Mutating a minibinder against a bacterial DUF4325 domain-containing protein

The target is a DUF4325 domain-containing protein from bacteria, or possibly one domain of it: MVIKITDHVTRCHTNNDGEKIFNLIKPLIDKGNKVELSFNGIDSITSSFVNSAFIELLQYFEFSHIRSRLNFISTNKSINQIIRKRFKFETEDRQKLELREAI

The starting minibinder is: SLRAFRRLLREIHAAARQPLTRREFERLIDEFELRFAEIAWRLRRGGLPKAELNEVFEEFDAYMEKLRRAARRAPD

Modelled complex:
């Protein structure tokens, strides 16, 4: 299923922008659907948007489930880097910090 | 902590005013994004409510937009 972001928000900037996208995709992923999210017409995104739209999914699903169900298309290098780095922090780097604090 | 967040914002503001190359700005953007991710995680773990954390994210993004604009205008 393809969802074009610009059909639902004009920019990927605010937490509200991200919440709108989250509310579209979370039910589909919950049902096990594969979702292709198209960034066509979007040049850049923010940490607020990524957090609200995508990172919030980690409260409901394992990362492996999200990765197998959610695909981003029509992106650019900047968009890919923000998304990849933030998921890496939440799934990998955070665990390292938690271990340091346990000492 | 919120103190660490305010310090980060000041550093971003100062960096955006520097006469740096595009590559230097891009390195700073990566560094600030990583530092912010850790600060945000610590704020959430320390009990900052979601609404306030959202405001923290939006303020961070506003400061980073200034830095990204500087990077776009910088020489190679």

Every structure and binding effect here comes from computer prediction, not measurement.

1. L9A changes the binder's Leu9, which has no stable target contact, and E38K changes Glu38, which rests against the target's Phe89 and Leu97. Does the pair help, hurt or make no difference? It is predicted to help, and both mutations enter the parent sequence, the best design so far. Ala9 gains no contact and Lys38 keeps the same partners. Lysine may suit the acidic target residues nearby, but neither mutation can be credited alone.

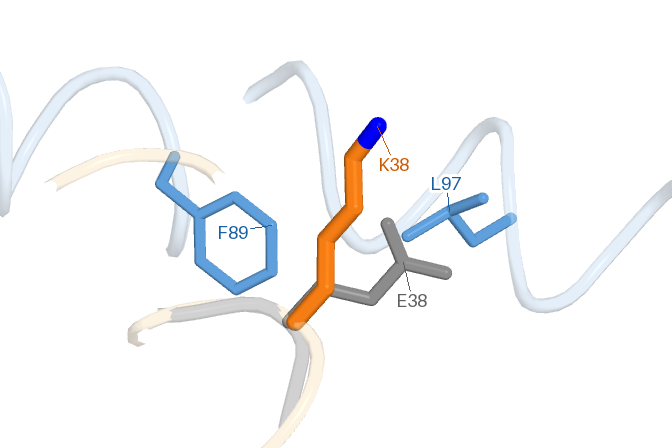
E38K beside the target's Phe89 and Leu97, with the old side chain gray, the new one orange and target residues blue. In every panel, a dashed line is a polar contact in that particular model; the text counts only contacts that most of the models share.

2. In helix 3, Phe60 leans on the target's Ser47, while Glu65 has no lasting partner. Are F60Y and E65A together harmful or helpful? Helpful, the prediction says, and both are kept. Tyr60 still meets Ser47, Ala65 stays free, and the binder's Glu33 gains a salt bridge to the target's Lys85. That bridge may explain the gain, whichever mutation brings it about.

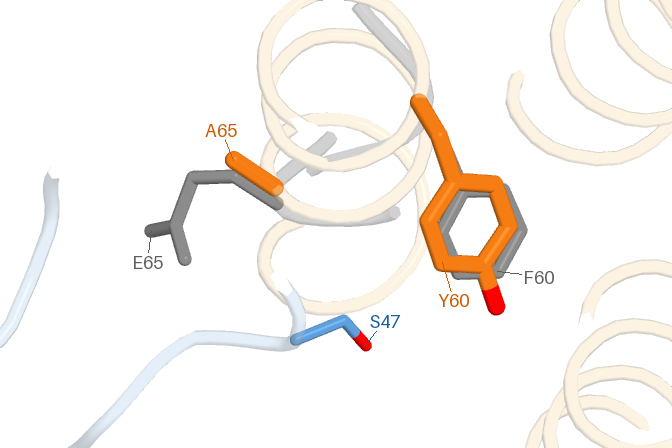
F60Y and E65A, with the target's Ser47.

3. The binder's Phe57 nestles against the target's Ser47, Ser48, Asn51 and Arg86, with a backbone hydrogen bond to Ser48. What does F57Y do to affinity? It lowers the predicted affinity, so Phe57 stays. Tyrosine keeps those contacts and adds hydrogen bonds to Asn51 and Arg86. Perhaps these cannot repay the cost of crowding in a hydroxyl and stripping away its water.

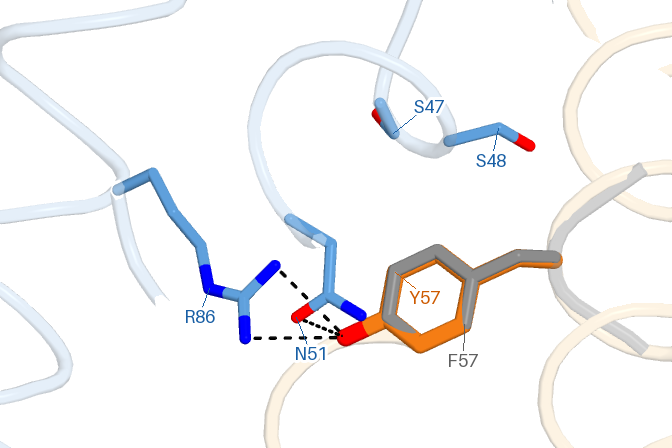
F57Y among the target's Ser47, Ser48, Asn51 and Arg86.

4. The binder's Asn54 touches the target's Asn15, and Asp61 hydrogen-bonds to Thr46, Ser48 and the backbone of Ser47 and Ser48. Do N54S and D61S leave binding better or worse than in the parent sequence? Far worse, as modelled, and both are dropped. The binder no longer settles into a reliable position. Serine may be too short to replace aspartate's carboxylate, though N54S could share the blame.

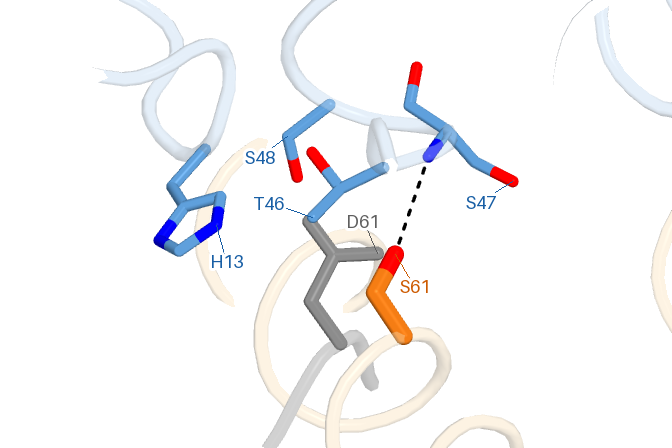
D61S near the target's His13, Thr46, Ser47 and Ser48.

5. Trp41 in helix 2 lies across the target's Phe89, Arg94, Leu97, Glu98 and Glu101. If we swap in W41Y, does the binder hold on any differently? Yes, its predicted hold weakens, and tryptophan stays. Tyrosine adds a hydrogen bond to Glu98 but no longer reaches Glu101, suggesting that this patch needs the broader ring.

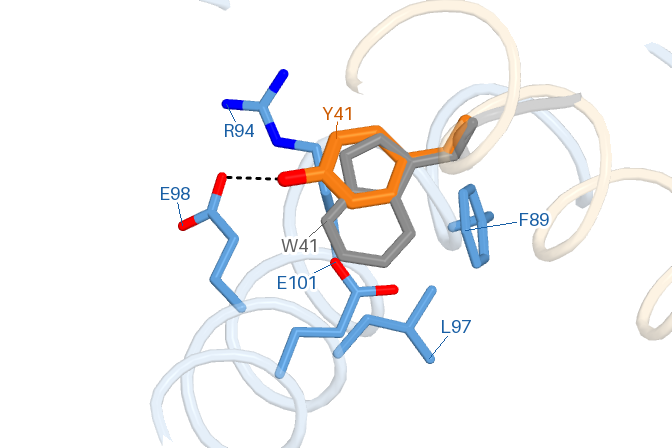
W41Y with the target's Phe89, Arg94, Leu97, Glu98 and Glu101.

6. Arg44, also in helix 2, forms a salt bridge with the target's Glu56. So, is R44F a good idea or a bad one? A bad one for predicted binding, and it is set aside. Phe44 finds no steady partner, so the likely cost is a charge pair lost with nothing in its place.

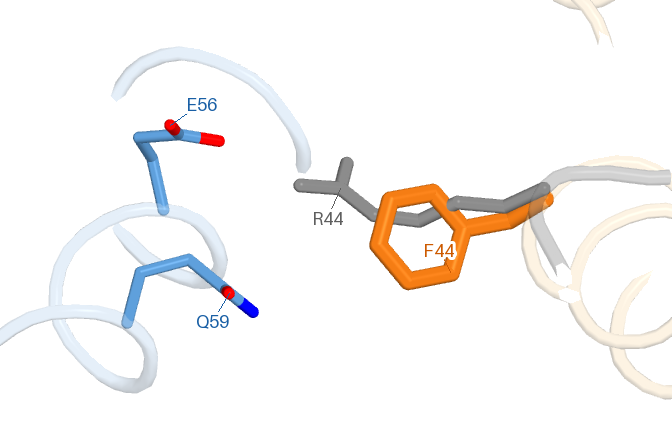
R44F near the target's Glu56 and Gln59.

7. The binder's Tyr60 rests on the target's Ser47. How would you rate Y60L? It hurts predicted binding badly, so Tyr60 remains. Leucine loses touch with Ser47, and although the binder's Glu33 and Phe36 now reach that residue, Phe57 slips in its packing against Ser47 and Ser48. Glu33 also loses its bridge to Lys85, and Arg44 nears the target's like-charged Arg86. An aromatic ring at 60 seems to keep the binder seated.

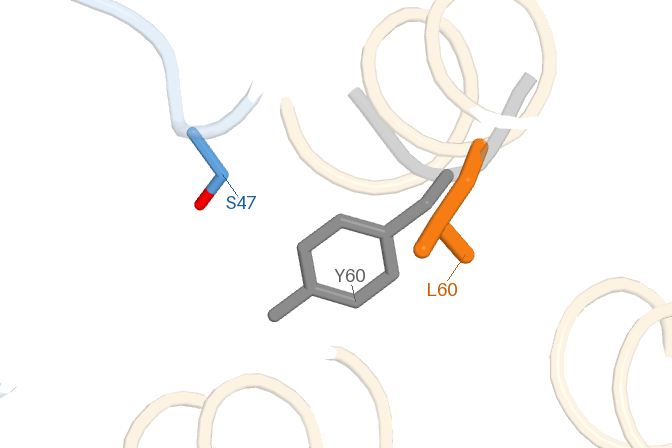
Y60L beside the target's Ser47.

8. R44M replaces the arginine paired with the target's Glu56 by a flexible, uncharged side chain. Harmful or helpful? Very harmful, according to the prediction, and it is discarded. Met44 makes no stable contact. The unreplaced salt bridge probably matters, but the contacts do not explain why methionine fares worse than phenylalanine.

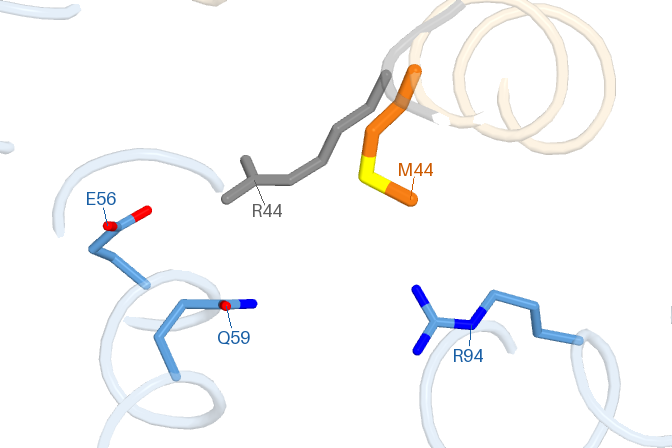
R44M with the target's Glu56, Gln59 and Arg94.

9. R44H puts a small polar ring in place of that same partner of Glu56. What happens to affinity? Predicted affinity holds about steady, and the parent sequence is unchanged. His44 has no lasting contact, but the binder's Lys50 takes over the bridge to Glu56. The target's carboxylate may simply need a positive partner, wherever it comes from.

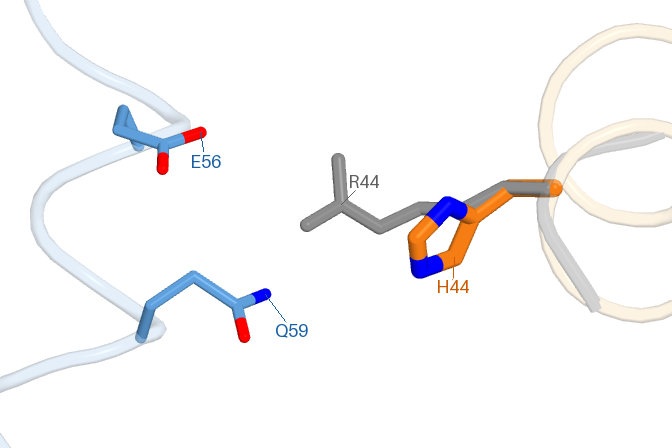
R44H near the target's Glu56 and Gln59.

10. The binder's Glu58 hydrogen-bonds to the target's Asn15 and, through the backbone, Ser48, while Asp61 grips the stretch from Thr46 to Ser48. Is binding better or worse with E58Q and D61E? Much worse, as computed, and neither is kept. No dependable bound arrangement emerges. One mutation removes a charge and the other lengthens a side chain, and either could upset closely spaced hydrogen bonds.

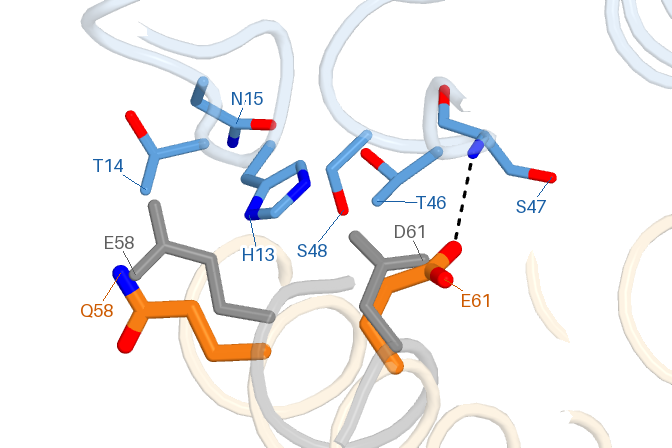
D61E and E58Q with the target's His13, Thr14, Asn15, Thr46, Ser47 and Ser48.

11. Arg45 in helix 2 pairs with the target's Glu101. Does R45Y change the binder's grip? Yes, the modelled grip is far weaker, so arginine stays. Tyr45 trades the salt bridge for a hydrogen bond to the target's Arg94, and the binder's Trp41 loses contact with Phe89, Leu97 and Glu101. The bridge may help hold the tryptophan on its patch.

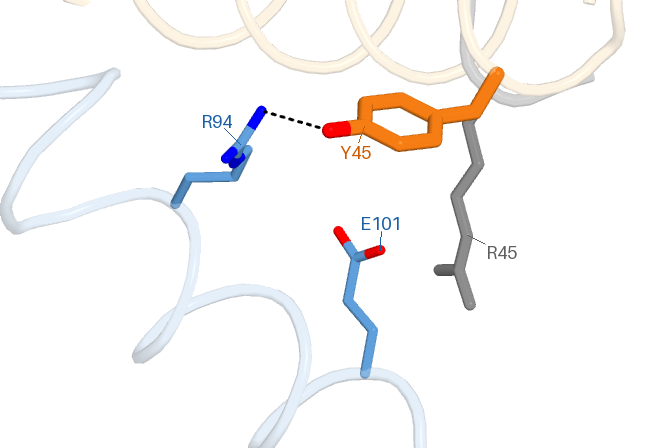
R45Y with the target's Arg94 and Glu101.

12. Tyr63 sits in helix 3 with no regular target contact. What about Y63P, good idea or bad? Good, by the prediction, and it joins the parent sequence. Pro63 has no target partner either, but the binder's Lys50 gains a bridge to Glu56, while Asp61 stops packing against Ser47. Proline usually bends or breaks a helix, so a small repositioning may be responsible; this is no general recipe.

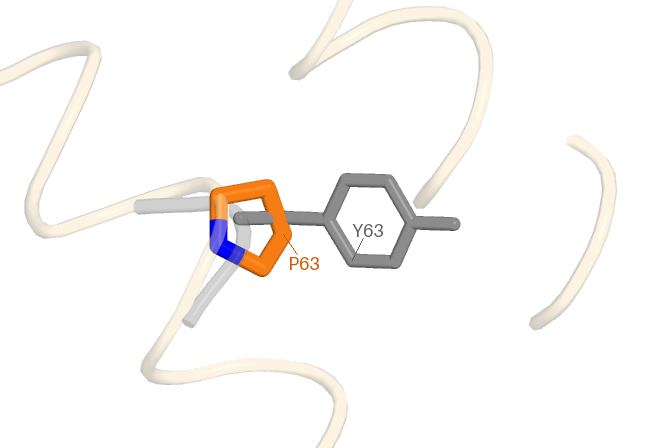
Y63P, with no target residue close enough to draw.

13. Gln18 lies in a binder loop and does not engage the target. Does Q18R help, hurt or leave things level? Predicted binding stays about level, and the mutation is not adopted. Arg18 also finds no partner, so its charge probably has little to act on.

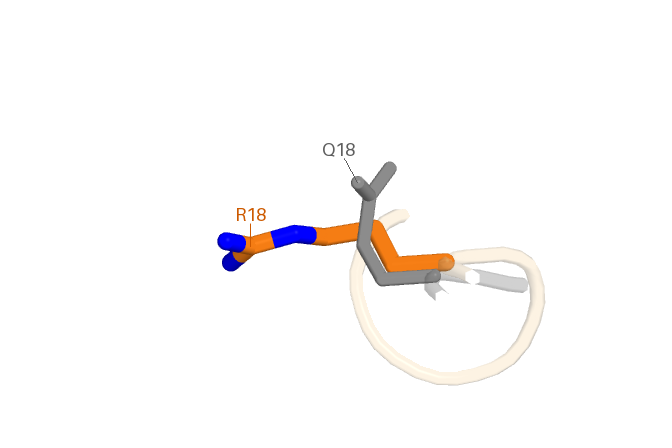
Q18R, with no target residue near enough to show.

14. Ser1, at the binder's tip, has no steady target contact. Is S1G harmful or helpful? Neither, in the prediction, so Ser1 stays. Glycine gains no contact. Elsewhere, a hydrogen bond from the binder's Arg44 to the target's Gln59 disappears, apparently at little cost.

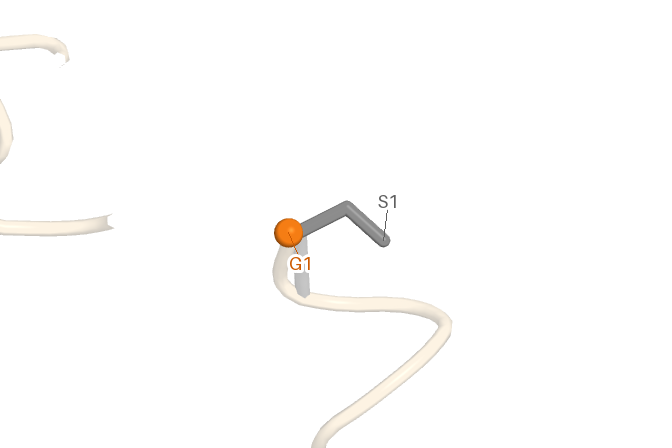
S1G, with no target residue within drawing range.

15. The binder's Trp41 covers the target surface from Phe89 to Glu101. What does W41E do to affinity? Predicted affinity falls steeply, and the mutation is rejected. Glu41 still touches Phe89 and forms a salt bridge with Arg94, but it gives up Leu97 and Glu101 and sits near the target's negative Glu90 and Glu98. Arg44 also loses its bond to Gln59. Reduced coverage and charge repulsion probably outweigh the new bridge.

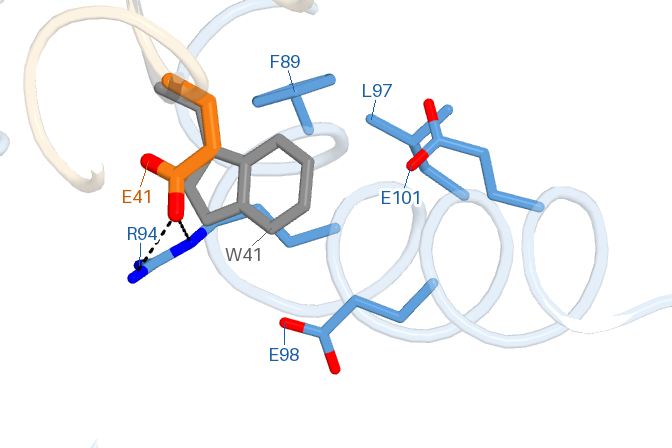
W41E with the target's Phe89, Arg94, Leu97, Glu98 and Glu101.

16. Ala37 in helix 2 touches only the target's Phe89. Does A37F bind better or worse than the parent sequence? Better, as modelled, and it is carried forward. Phe37 reaches Lys85 and Arg86 as well as Phe89, though Arg44 again lets go of Gln59. The ring probably fills spare room along the greasy stems of those long basic side chains.

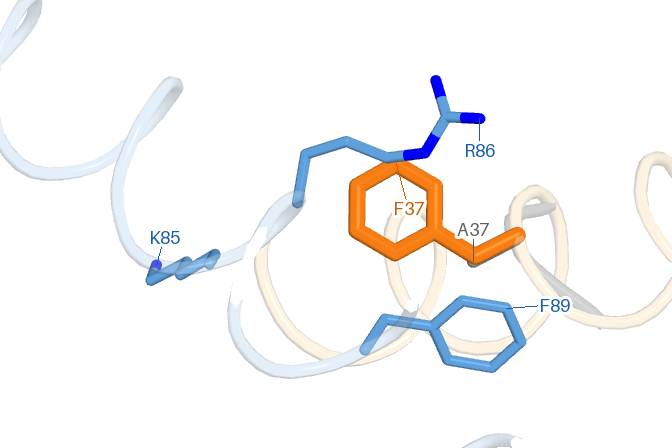
A37F beside the target's Lys85, Arg86 and Phe89.

17. The binder's Asp30 pairs with the target's Lys85, and Glu58 bonds to Asn15 and Ser48. If we swap in D30E and E58F, does the hold change? Yes, it is predicted to loosen, and both are dropped. Glu30 keeps the salt bridge, but Phe58 loses Asn15 and only grazes Ser48, while Phe57 loses its backbone bond to Ser48. E58F is the likelier culprit, although it is not tested alone.

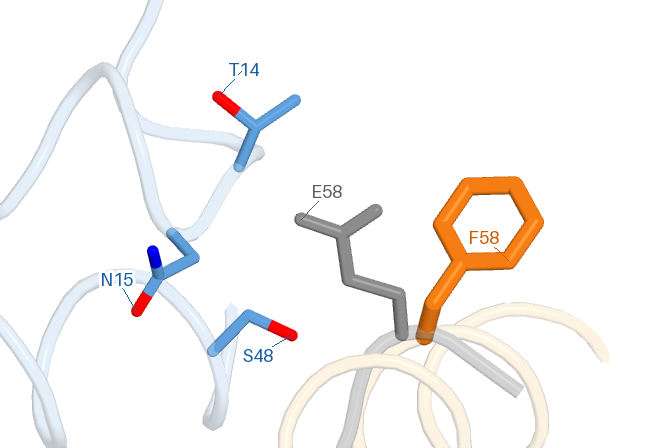
E58F near the target's Thr14, Asn15 and Ser48.

18. The binder's Phe57 sits among the target's Ser47, Ser48, Asn51 and Arg86. Is F57L a good move or a bad one? A bad one, since computed binding drops, and Phe57 is retained. Leucine reaches only Ser48 and Asn51, although Asp61 regains its packing on Ser47. With tyrosine also falling short, the site seems to prefer a plain aromatic ring.

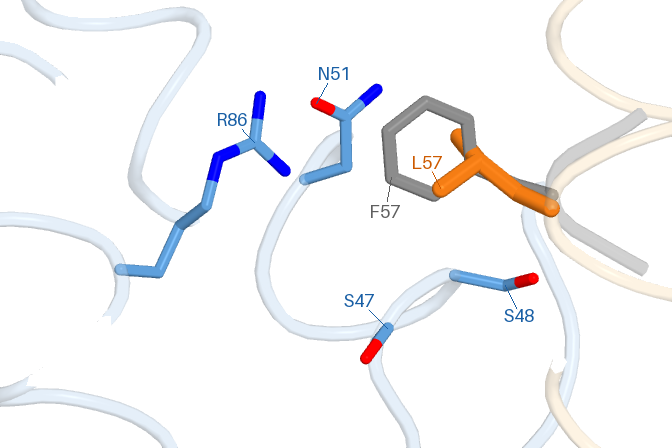
F57L among the target's Ser47, Ser48, Asn51 and Arg86.

The best design comes from round 16 and carries L9A, A37F, E38K, F60Y, Y63P and E65A. Its interface is confidently modelled, and it is predicted to bind far better than the starting design: SLRAFRRLAREIHAAARQPLTRREFERLIDEFELRFFKIAWRLRRGGLPKAELNEVFEEYDAPMAKLRRAARRAPD

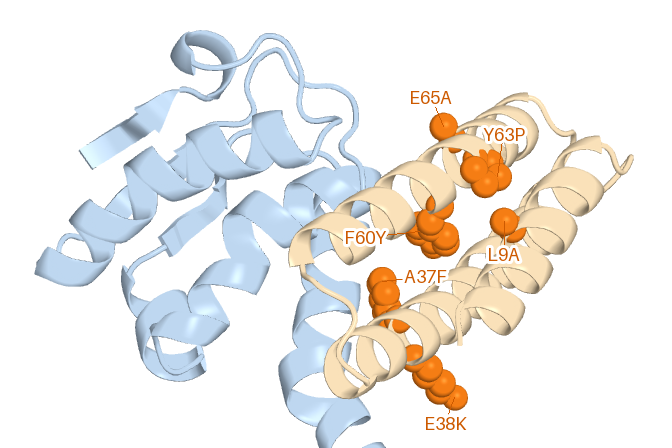
The final complex, with the target pale blue, the binder pale orange and side chains that differ from the start as orange spheres.

The predictions favor a binder whose helix 2 lays large aromatic side chains around the target's Phe89: phenylalanine at 37 and the full tryptophan ring at 41. Charges frame this patch, with the binder's Asp30 and Glu33 facing Lys85, and Arg42 and Arg45 facing Glu101. The target's Glu56 appears to want a positive partner too, supplied first by Arg44 and finally by Lys50.

On helix 3, they favor phenylalanine at 57 and an aromatic ring at 60, against the target's Ser47. They also favor keeping Asn54, Glu58 and Asp61 for hydrogen bonds to Asn15 and the Thr46 to Ser48 stretch, though these residues are only ever mutated in pairs. The changes to avoid are smaller or acidic side chains at 41, leucine at 57 or 60, tyrosine at 45 or 57, and hydrophobic replacements at 44. A new hydrogen bond is no guarantee of better predicted binding, especially when it costs packing or a salt bridge.